# Editing a minibinder against a PilZ domain protein

The target is a PilZ domain-containing protein from Gammaproteobacteria, or possibly one domain of it: MTTRQPIQRKVARRHLIYYLRVFDQDSGDLLGNLVDISEHGIMLVSDRELPEDKIFHLRMLLPETVDGSRDVEFSAKSRWCGNDTNPDFFDTGFELIEPSQEFLAALDRLLEGYMFNH

The starting design is a helical minibinder of 64 residues: MDEILEEIKKMSKTELRIILSRAAQNLKKNDEFDEYDMEIIIFILEKLGMSIEELKKYVEEIKQ

Predicted starting complex, target first:
Amino acid sequence: MTTRQPIQRKVARRHLIYYLRVFDQDSGDLLGNLVDISEHGIMLVSDRELPEDKIFHLRMLLPETVDGSRDVEFSAKSRWCGNDTNPDFFDTGFELIEPSQEFLAALDRLLEGYMFNH
Amino acid sequence: MDEILEEIKKMSKTELRIILSRAAQNLKKNDEFDEYDMEIIIFILEKLGMSIEELKKYVEEIKQ
Repeated sequence: MTTRQPIQRKVARRHLIYYLRVFDQDSGDLLGNLVDISEHGIMLVSDRELPEDKIFHLRMLLPETVDGSRDVEFSAKSRWCGNDTNPDFFDTGFELIEPSQEFLAALDRLLEGYMFNH
Repeated sequence: MDEILEEIKKMSKTELRIILSRAAQNLKKNDEFDEYDMEIIIFILEKLGMSIEELKKYVEEIKQ
């Protein structure tokens, strides 16, 4: 029986996404680091509380340059903010507001390359 | 991936602690990182002056 090369390793492709930084476009300040992302929203972790029910204009740095750009811009509304499992930090959930097709394309590329269901 | 390491080198200790904290939480859930991501974690540990053994202790202390 000849051994065929098996479908190798069920290595789920998972990369650290927490280095992806999200900035407030209006102030230019770092708002937080990406924890999770989907077509419905994002979750950030930060060292300070963020206001709930506020619309933010955001800019997220991408892990690689895409179409000549290393970032994407979008708007999102904060829906909740609570303590992270680590009490030094806070998690904030956002709802995406009318995401552009450019943003959704970038999201699809991120989801293909990373595991975000933590 | 050179770009990722370049970004990590520019990060504050607070940001590095955030990354490490979330990585530890994932490791507690028996999640796996590929070898490249583990190299990034090791680099962060060096920047923070932590050992791998200290990270393992932290993971064991995380409550779910």

The site has an aromatic center, at target Y18 and Y19, with charged regions around it. The binder's second helix crosses this center and reaches the target's acidic stretch from D84 to D91. Its first helix lies by target Y19 and R21, while its third helix and the preceding loop meet target R14, H15 and L16.

All the structures and binding effects described here come from computation rather than measurement. Each mutant is made from the best design so far, called the parent, and is compared with it. Edits are carried forward only when the mutant outperforms that parent.

## Helices 1 and 2 and the connecting loops

As far as binding the target goes, S21T is predicted to be detrimental. Binder S21, on helix 2, hydrogen-bonds to target N86 and rests against F89. Threonine keeps the hydrogen bond but leans on N86 in place of F89, and one turn along, binder Q25 stops packing against target T85. The extra methyl group probably disturbs a close fit between the helix and this target loop.

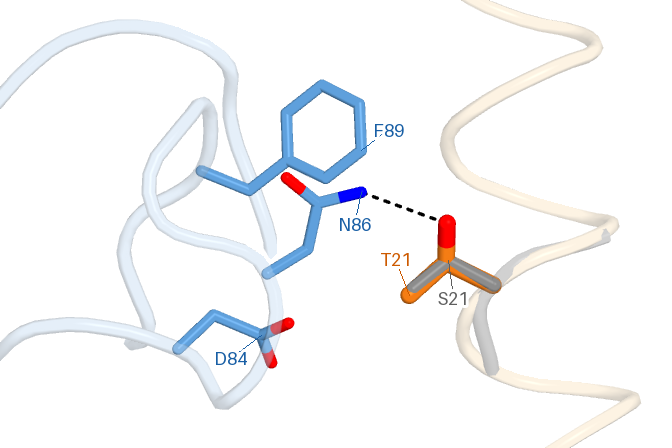
S21T beside target D84, N86 and F89, with the old side chain in gray, the new one in orange and target residues in blue. Here and below, any dashes link polar atoms that lie close in one sampled model; only those that persist from model to model count as bonds in the text.

The binder is altered by M11D+E32Q, and its predicted grip on the target is thereby greatly loosened. In the parent, M11 sits in the loop after helix 1 and lies against target Y19 and R21, while binder E32, in the next loop, only grazes target R14. The mutant cannot be placed reliably on the target. Putting a short, charged side chain where methionine covers an aromatic ring is the likelier problem, though neither edit is tested alone.

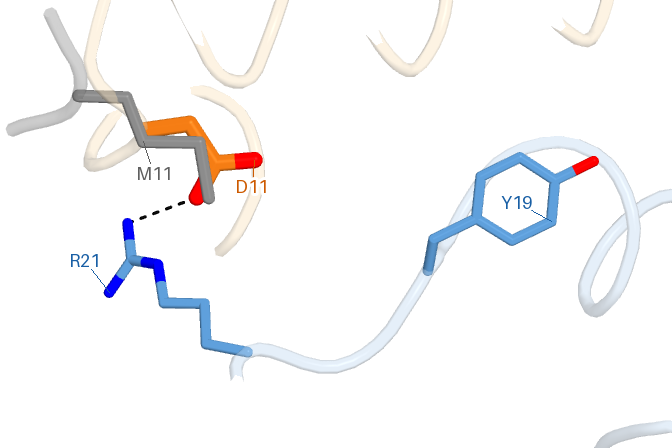
M11D, shown with target Y19 and R21.

K10E probably makes no difference to predicted binding. Neither lysine nor glutamate at this helix 1 position keeps up a contact with the target, which may be why reversing the charge is tolerated. Some packing appears elsewhere, including binder I40 against target Y19, but brings no net benefit, and the parent keeps K10.

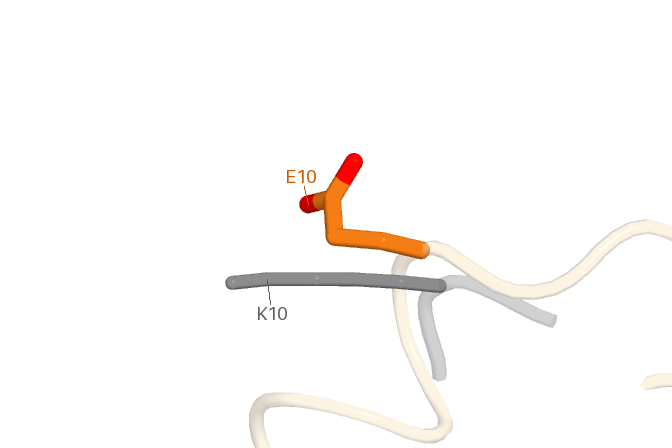
K10E, with no target residue near enough to be drawn.

When R22Y+D34E is applied, contact with the target is expected to weaken. Binder R22, in the middle of helix 2, does two jobs: it packs against target Y18 and V35, and it forms salt bridges with target D84 and D91. Binder D34, in a loop, merely brushes target R14 and H15. The mutant has no dependable modelled complex. Tyrosine cannot supply arginine's charge, so I suspect R22Y, but its effect cannot be separated from that of D34E.

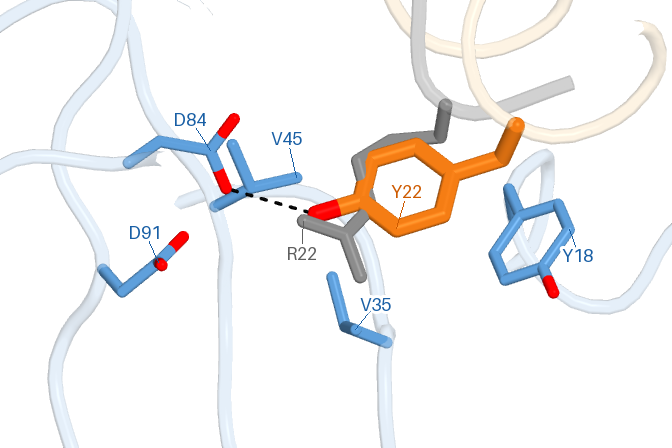
R22Y among target Y18, V35, V45, D84 and D91.

With R17Y, computed affinity holds. Binder R17, early in helix 2, pairs with target D88 and lies against F89. Tyrosine gives up the salt bridge and only skims F89, while binder I40 picks up a contact with target Y19. The salt bridge seems dispensable, as ion pairs often are when water can compete for them. The parent is unchanged.

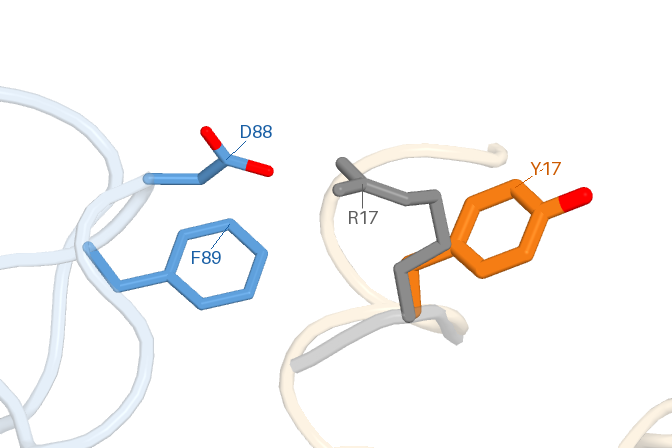
R17Y next to target D88 and F89.

For binding, Q25K is predicted to be harmful. Binder Q25, late in helix 2, hydrogen-bonds to target D84 and T85 and packs against T85. Lysine keeps both interactions with T85 and makes a salt bridge with D84, so the contacts alone do not explain the loss. One possibility is that stripping water from the charged group costs more than the new pairing returns.

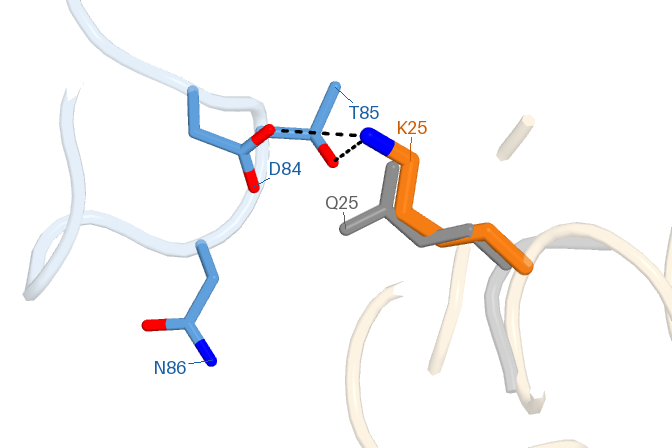
Q25K facing target D84, T85 and N86.

Altering the binder by I19V+Q25H loosens its modelled grip. Binder I19, on helix 2, sits against target Y18 and Y19, and valine still reaches both despite being a carbon smaller. Histidine at binder position 25 loses the hydrogen bonds to target D84 and T85 and is left just grazing T85. Those lost bonds are the more visible change, although thinner packing on the tyrosines could also contribute.

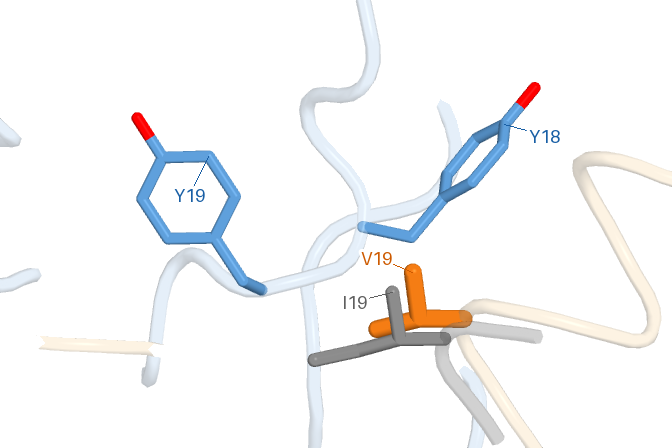
I19V against target Y18 and Y19.

## The target loops around H15 and T85

D37T probably leaves predicted binding as it is. Binder D37, on helix 3, hydrogen-bonds to the backbone of target H15 and L16 and to the H15 side chain, and packs against both residues. Threonine retains only a glancing contact with H15. The contacts would suggest a loss; perhaps the aspartate's bonds do little more than repay the cost of taking it out of water. D37 stays in the parent.

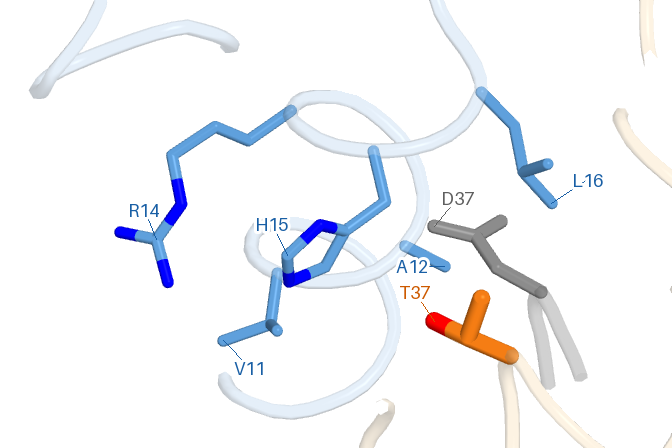
D37T alongside target V11, A12, R14, H15 and L16.

When I8F+R17V is applied, the modelled interaction weakens. Binder I8, on helix 1, hardly reaches target Y19, whereas phenylalanine packs against it. Valine at binder position 17 stays against target F89 but cannot pair with D88, and binder I62 gains a contact with target T85. R17Y loses the same salt bridge without penalty, so that loss is an unlikely explanation by itself. Valine's poor helix propensity or the bulk of the new ring could be responsible.

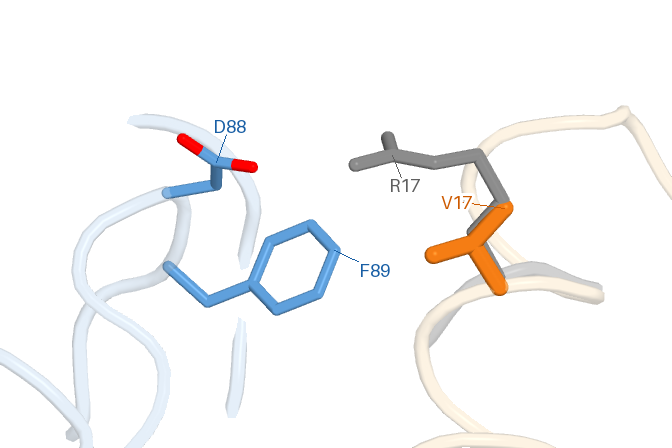
R17V near target D88 and F89.

As a result of N26T+Y58Q, predicted affinity increases. Binder N26, on helix 2, both hydrogen-bonds to target Y18 and packs against it; threonine keeps just the hydrogen bond. On helix 4, binder Y58 hydrogen-bonds to target N86, whereas glutamine makes no lasting contact. Meanwhile, binder F33 gains packing against target H15. The direct contacts do not account for the improvement, although the loop carrying F33 may be settling more comfortably. Neither edit can take the credit alone, and both are carried forward in the new parent.

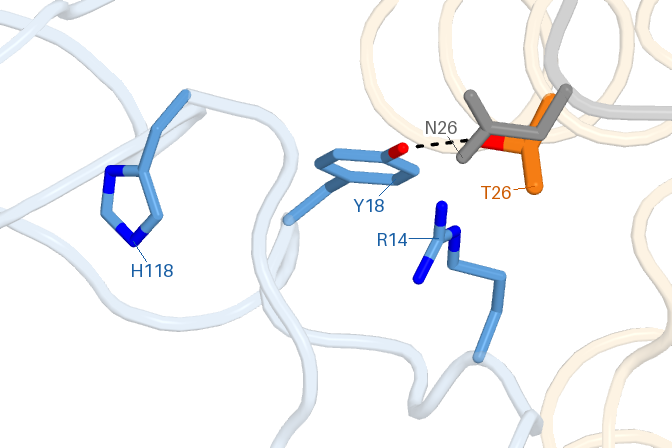
N26T with target R14, Y18 and H118.

In this new parent, D37E is predicted to be detrimental to binding. The aspartate lies against target H15 and L16 and hydrogen-bonds to the L16 backbone. Glutamate trades these contacts for packing on target R14, and binder T26 loses its hydrogen bond to target Y18. Since threonine is tolerated here in the starting design, the trouble may be the extra length and the disturbance it causes nearby, more than the loss of aspartate's own contacts.

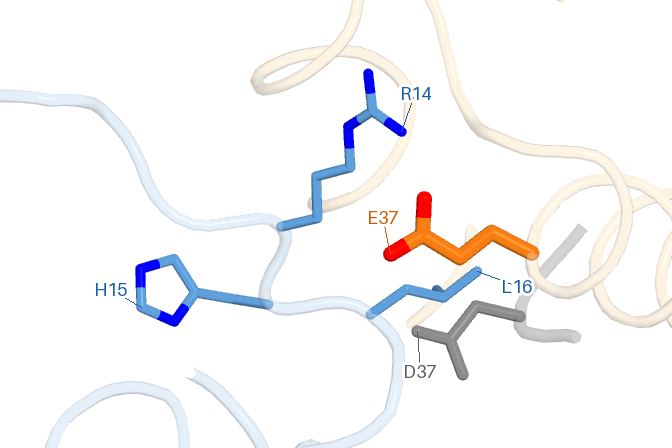
D37E beside target R14, H15 and L16.

The binder is changed by Q25R, and its computed hold on the target becomes much looser. In this parent, Q25 hydrogen-bonds to target D84 and rests on T85. Arginine keeps the packing and forms a salt bridge with D84, so again the contacts offer no clear cause. Taken with Q25K, the result suggests that a long, positive side chain suits this spot poorly, perhaps because binder R22 already supplies a positive charge next to target D84.

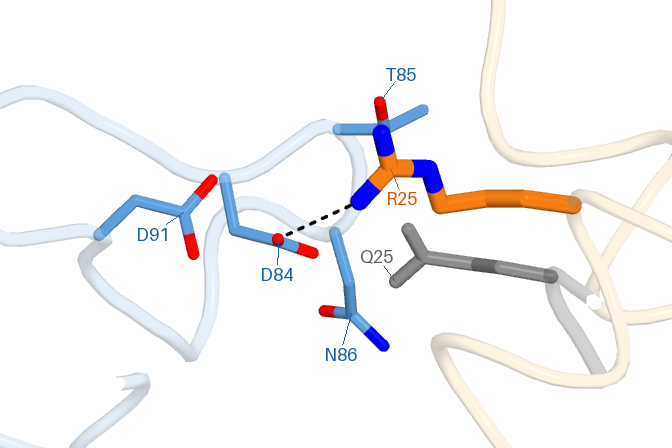
Q25R near target D84, T85, N86 and D91.

## The start of helix 2, helix 3 and the binder's tail

E15D+D37W probably impairs binding severely, according to the prediction. Binder E15, near the start of helix 2, forms a salt bridge with target R21 and packs against L30, while binder D37 meets target H15 and L16. No trustworthy arrangement emerges for the mutant complex. Aspartate may be too short to do the glutamate's job, and tryptophan may be too large to lie beside the target backbone; either or both could cause the loss.

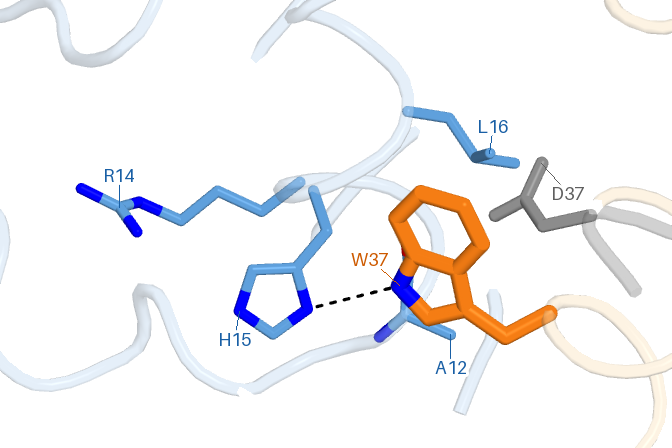
D37W by target A12, R14, H15 and L16.

When I62L is applied, contact with the target is expected to weaken sharply. Binder I62 lies in the C-terminal tail and makes only marginal contact with target T85, as does the leucine that replaces it. The contacts do not explain so large an effect. A change in the binder's own packing is conceivable, but that is conjecture.

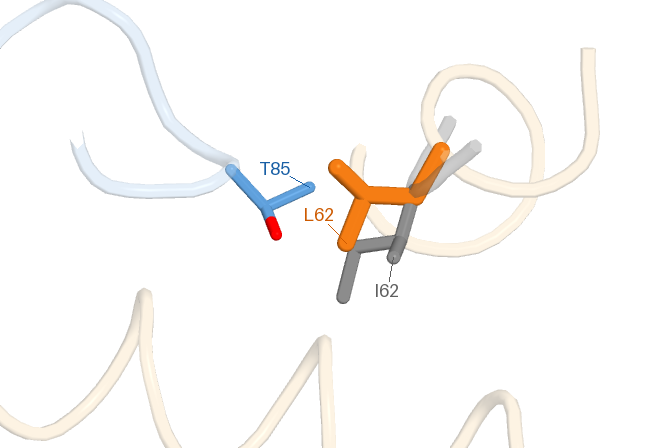
I62L near target T85.

As a result of E15Y, computed affinity falls steeply. Tyrosine keeps the contact with target L30, adds packing against N33 and D47, and hydrogen-bonds to the D47 backbone, but the salt bridge to target R21 is gone. Along helix 2, binder T14 loses its packing on target D47, and binder S21 its packing on target F89. New contacts from binder D31, E32 and D37 to target A12, R13 and H15 do not compensate. The ring probably unsettles the helix as well as removing a useful charge.

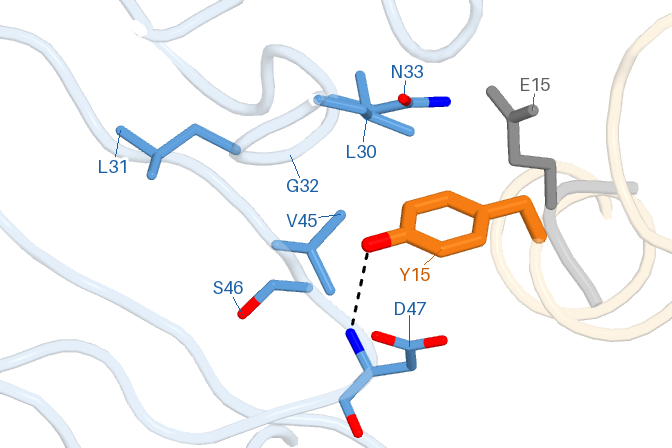
E15Y among target residues including L30, N33, V45 and D47.

As far as predicted binding goes, E15L is detrimental. Leucine preserves the packing against target L30 and loses the salt bridge to target R21, with no other contact changes. This is a cleaner test of the charge than E15Y, and it suggests that hydrophobic contact cannot replace the ion pair. The milder loss also fits the idea that tyrosine pays an additional price for its bulk.

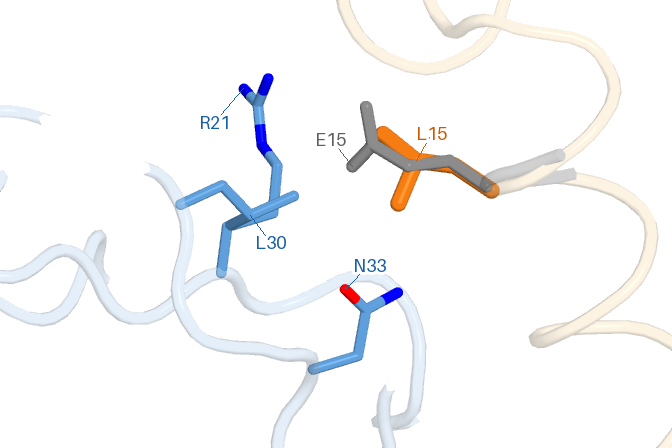
E15L with target R21, L30 and N33.

The binder is altered by R17F, and its predicted grip is thereby tightened. The arginine's salt bridge to target D88 disappears, and phenylalanine only brushes target F89. The gains lie elsewhere: binder I4 packs against target P63, and binder E15 adds packing on target R21 and a hydrogen bond to target N33. The benefit may therefore come from a small reseating of the first two helices. Tyrosine is neutral at this position, but in a different parent, so the difference cannot be assigned to its hydroxyl group. R17F is carried forward.

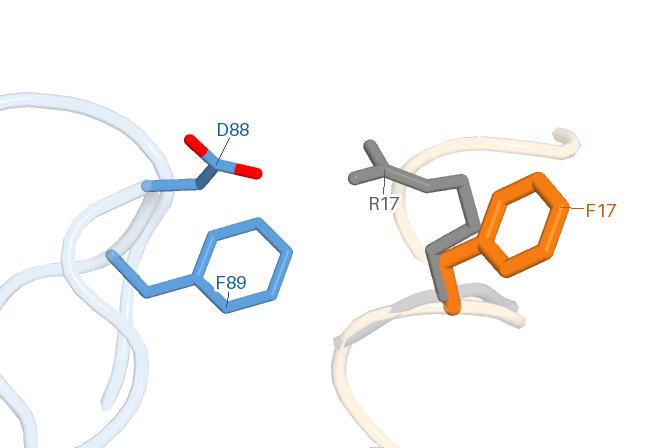
R17F beside target D88 and F89.

## The interface as a whole

The best design carries R17F+N26T+Y58Q. Its complex is modelled with confidence, and it is predicted to bind far better than the starting design.

Its sequence is: MDEILEEIKKMSKTELFIILSRAAQTLKKNDEFDEYDMEIIIFILEKLGMSIEELKKQVEEIKQ

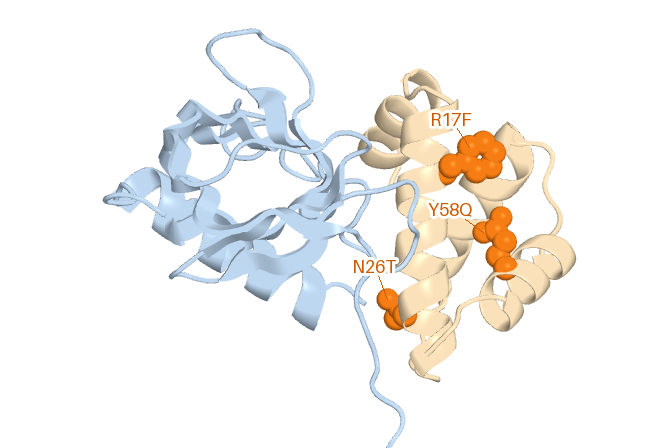
The whole final complex, with the target in pale blue, the binder in pale orange and the side chains that differ from the start as orange spheres.

The predictions favor a binder that covers the target's nonpolar surfaces with hydrophobic side chains. Binder I4, M11, I19 and I40 gather around target Y19, binder I18 lies against target V45 and F89, and binder F33, I40 and I41 cover target L16. Most of these are never edited, so their roles rest on the modelled structure, as does that of binder D31, which pairs with target R9 and R14.

Along helix 2, the favored polar side chains are specific: glutamate at 15 for target R21, a small serine at 21 for target N86, and neutral glutamine at 25 for target D84 and T85. Arginine at 22, bridging target D84 and D91, also looks important, though it is changed only in a double mutant. Binder position 17 needs no salt bridge and does best with phenylalanine, while binder T26 and Q58 are favored as a pair. Binder position 37 suits a short side chain, aspartate or threonine.

The predictions argue against removing the binder's charge at 15, adding a positive charge at 25, enlarging 21 or 37, or swapping isoleucine for leucine at 62. Less directly, they also disfavor an acid in place of binder M11. On this target, they tend to reward side chains whose size and charge fit their surroundings, and an extra salt bridge or hydrogen bond is not enough reason to keep an edit.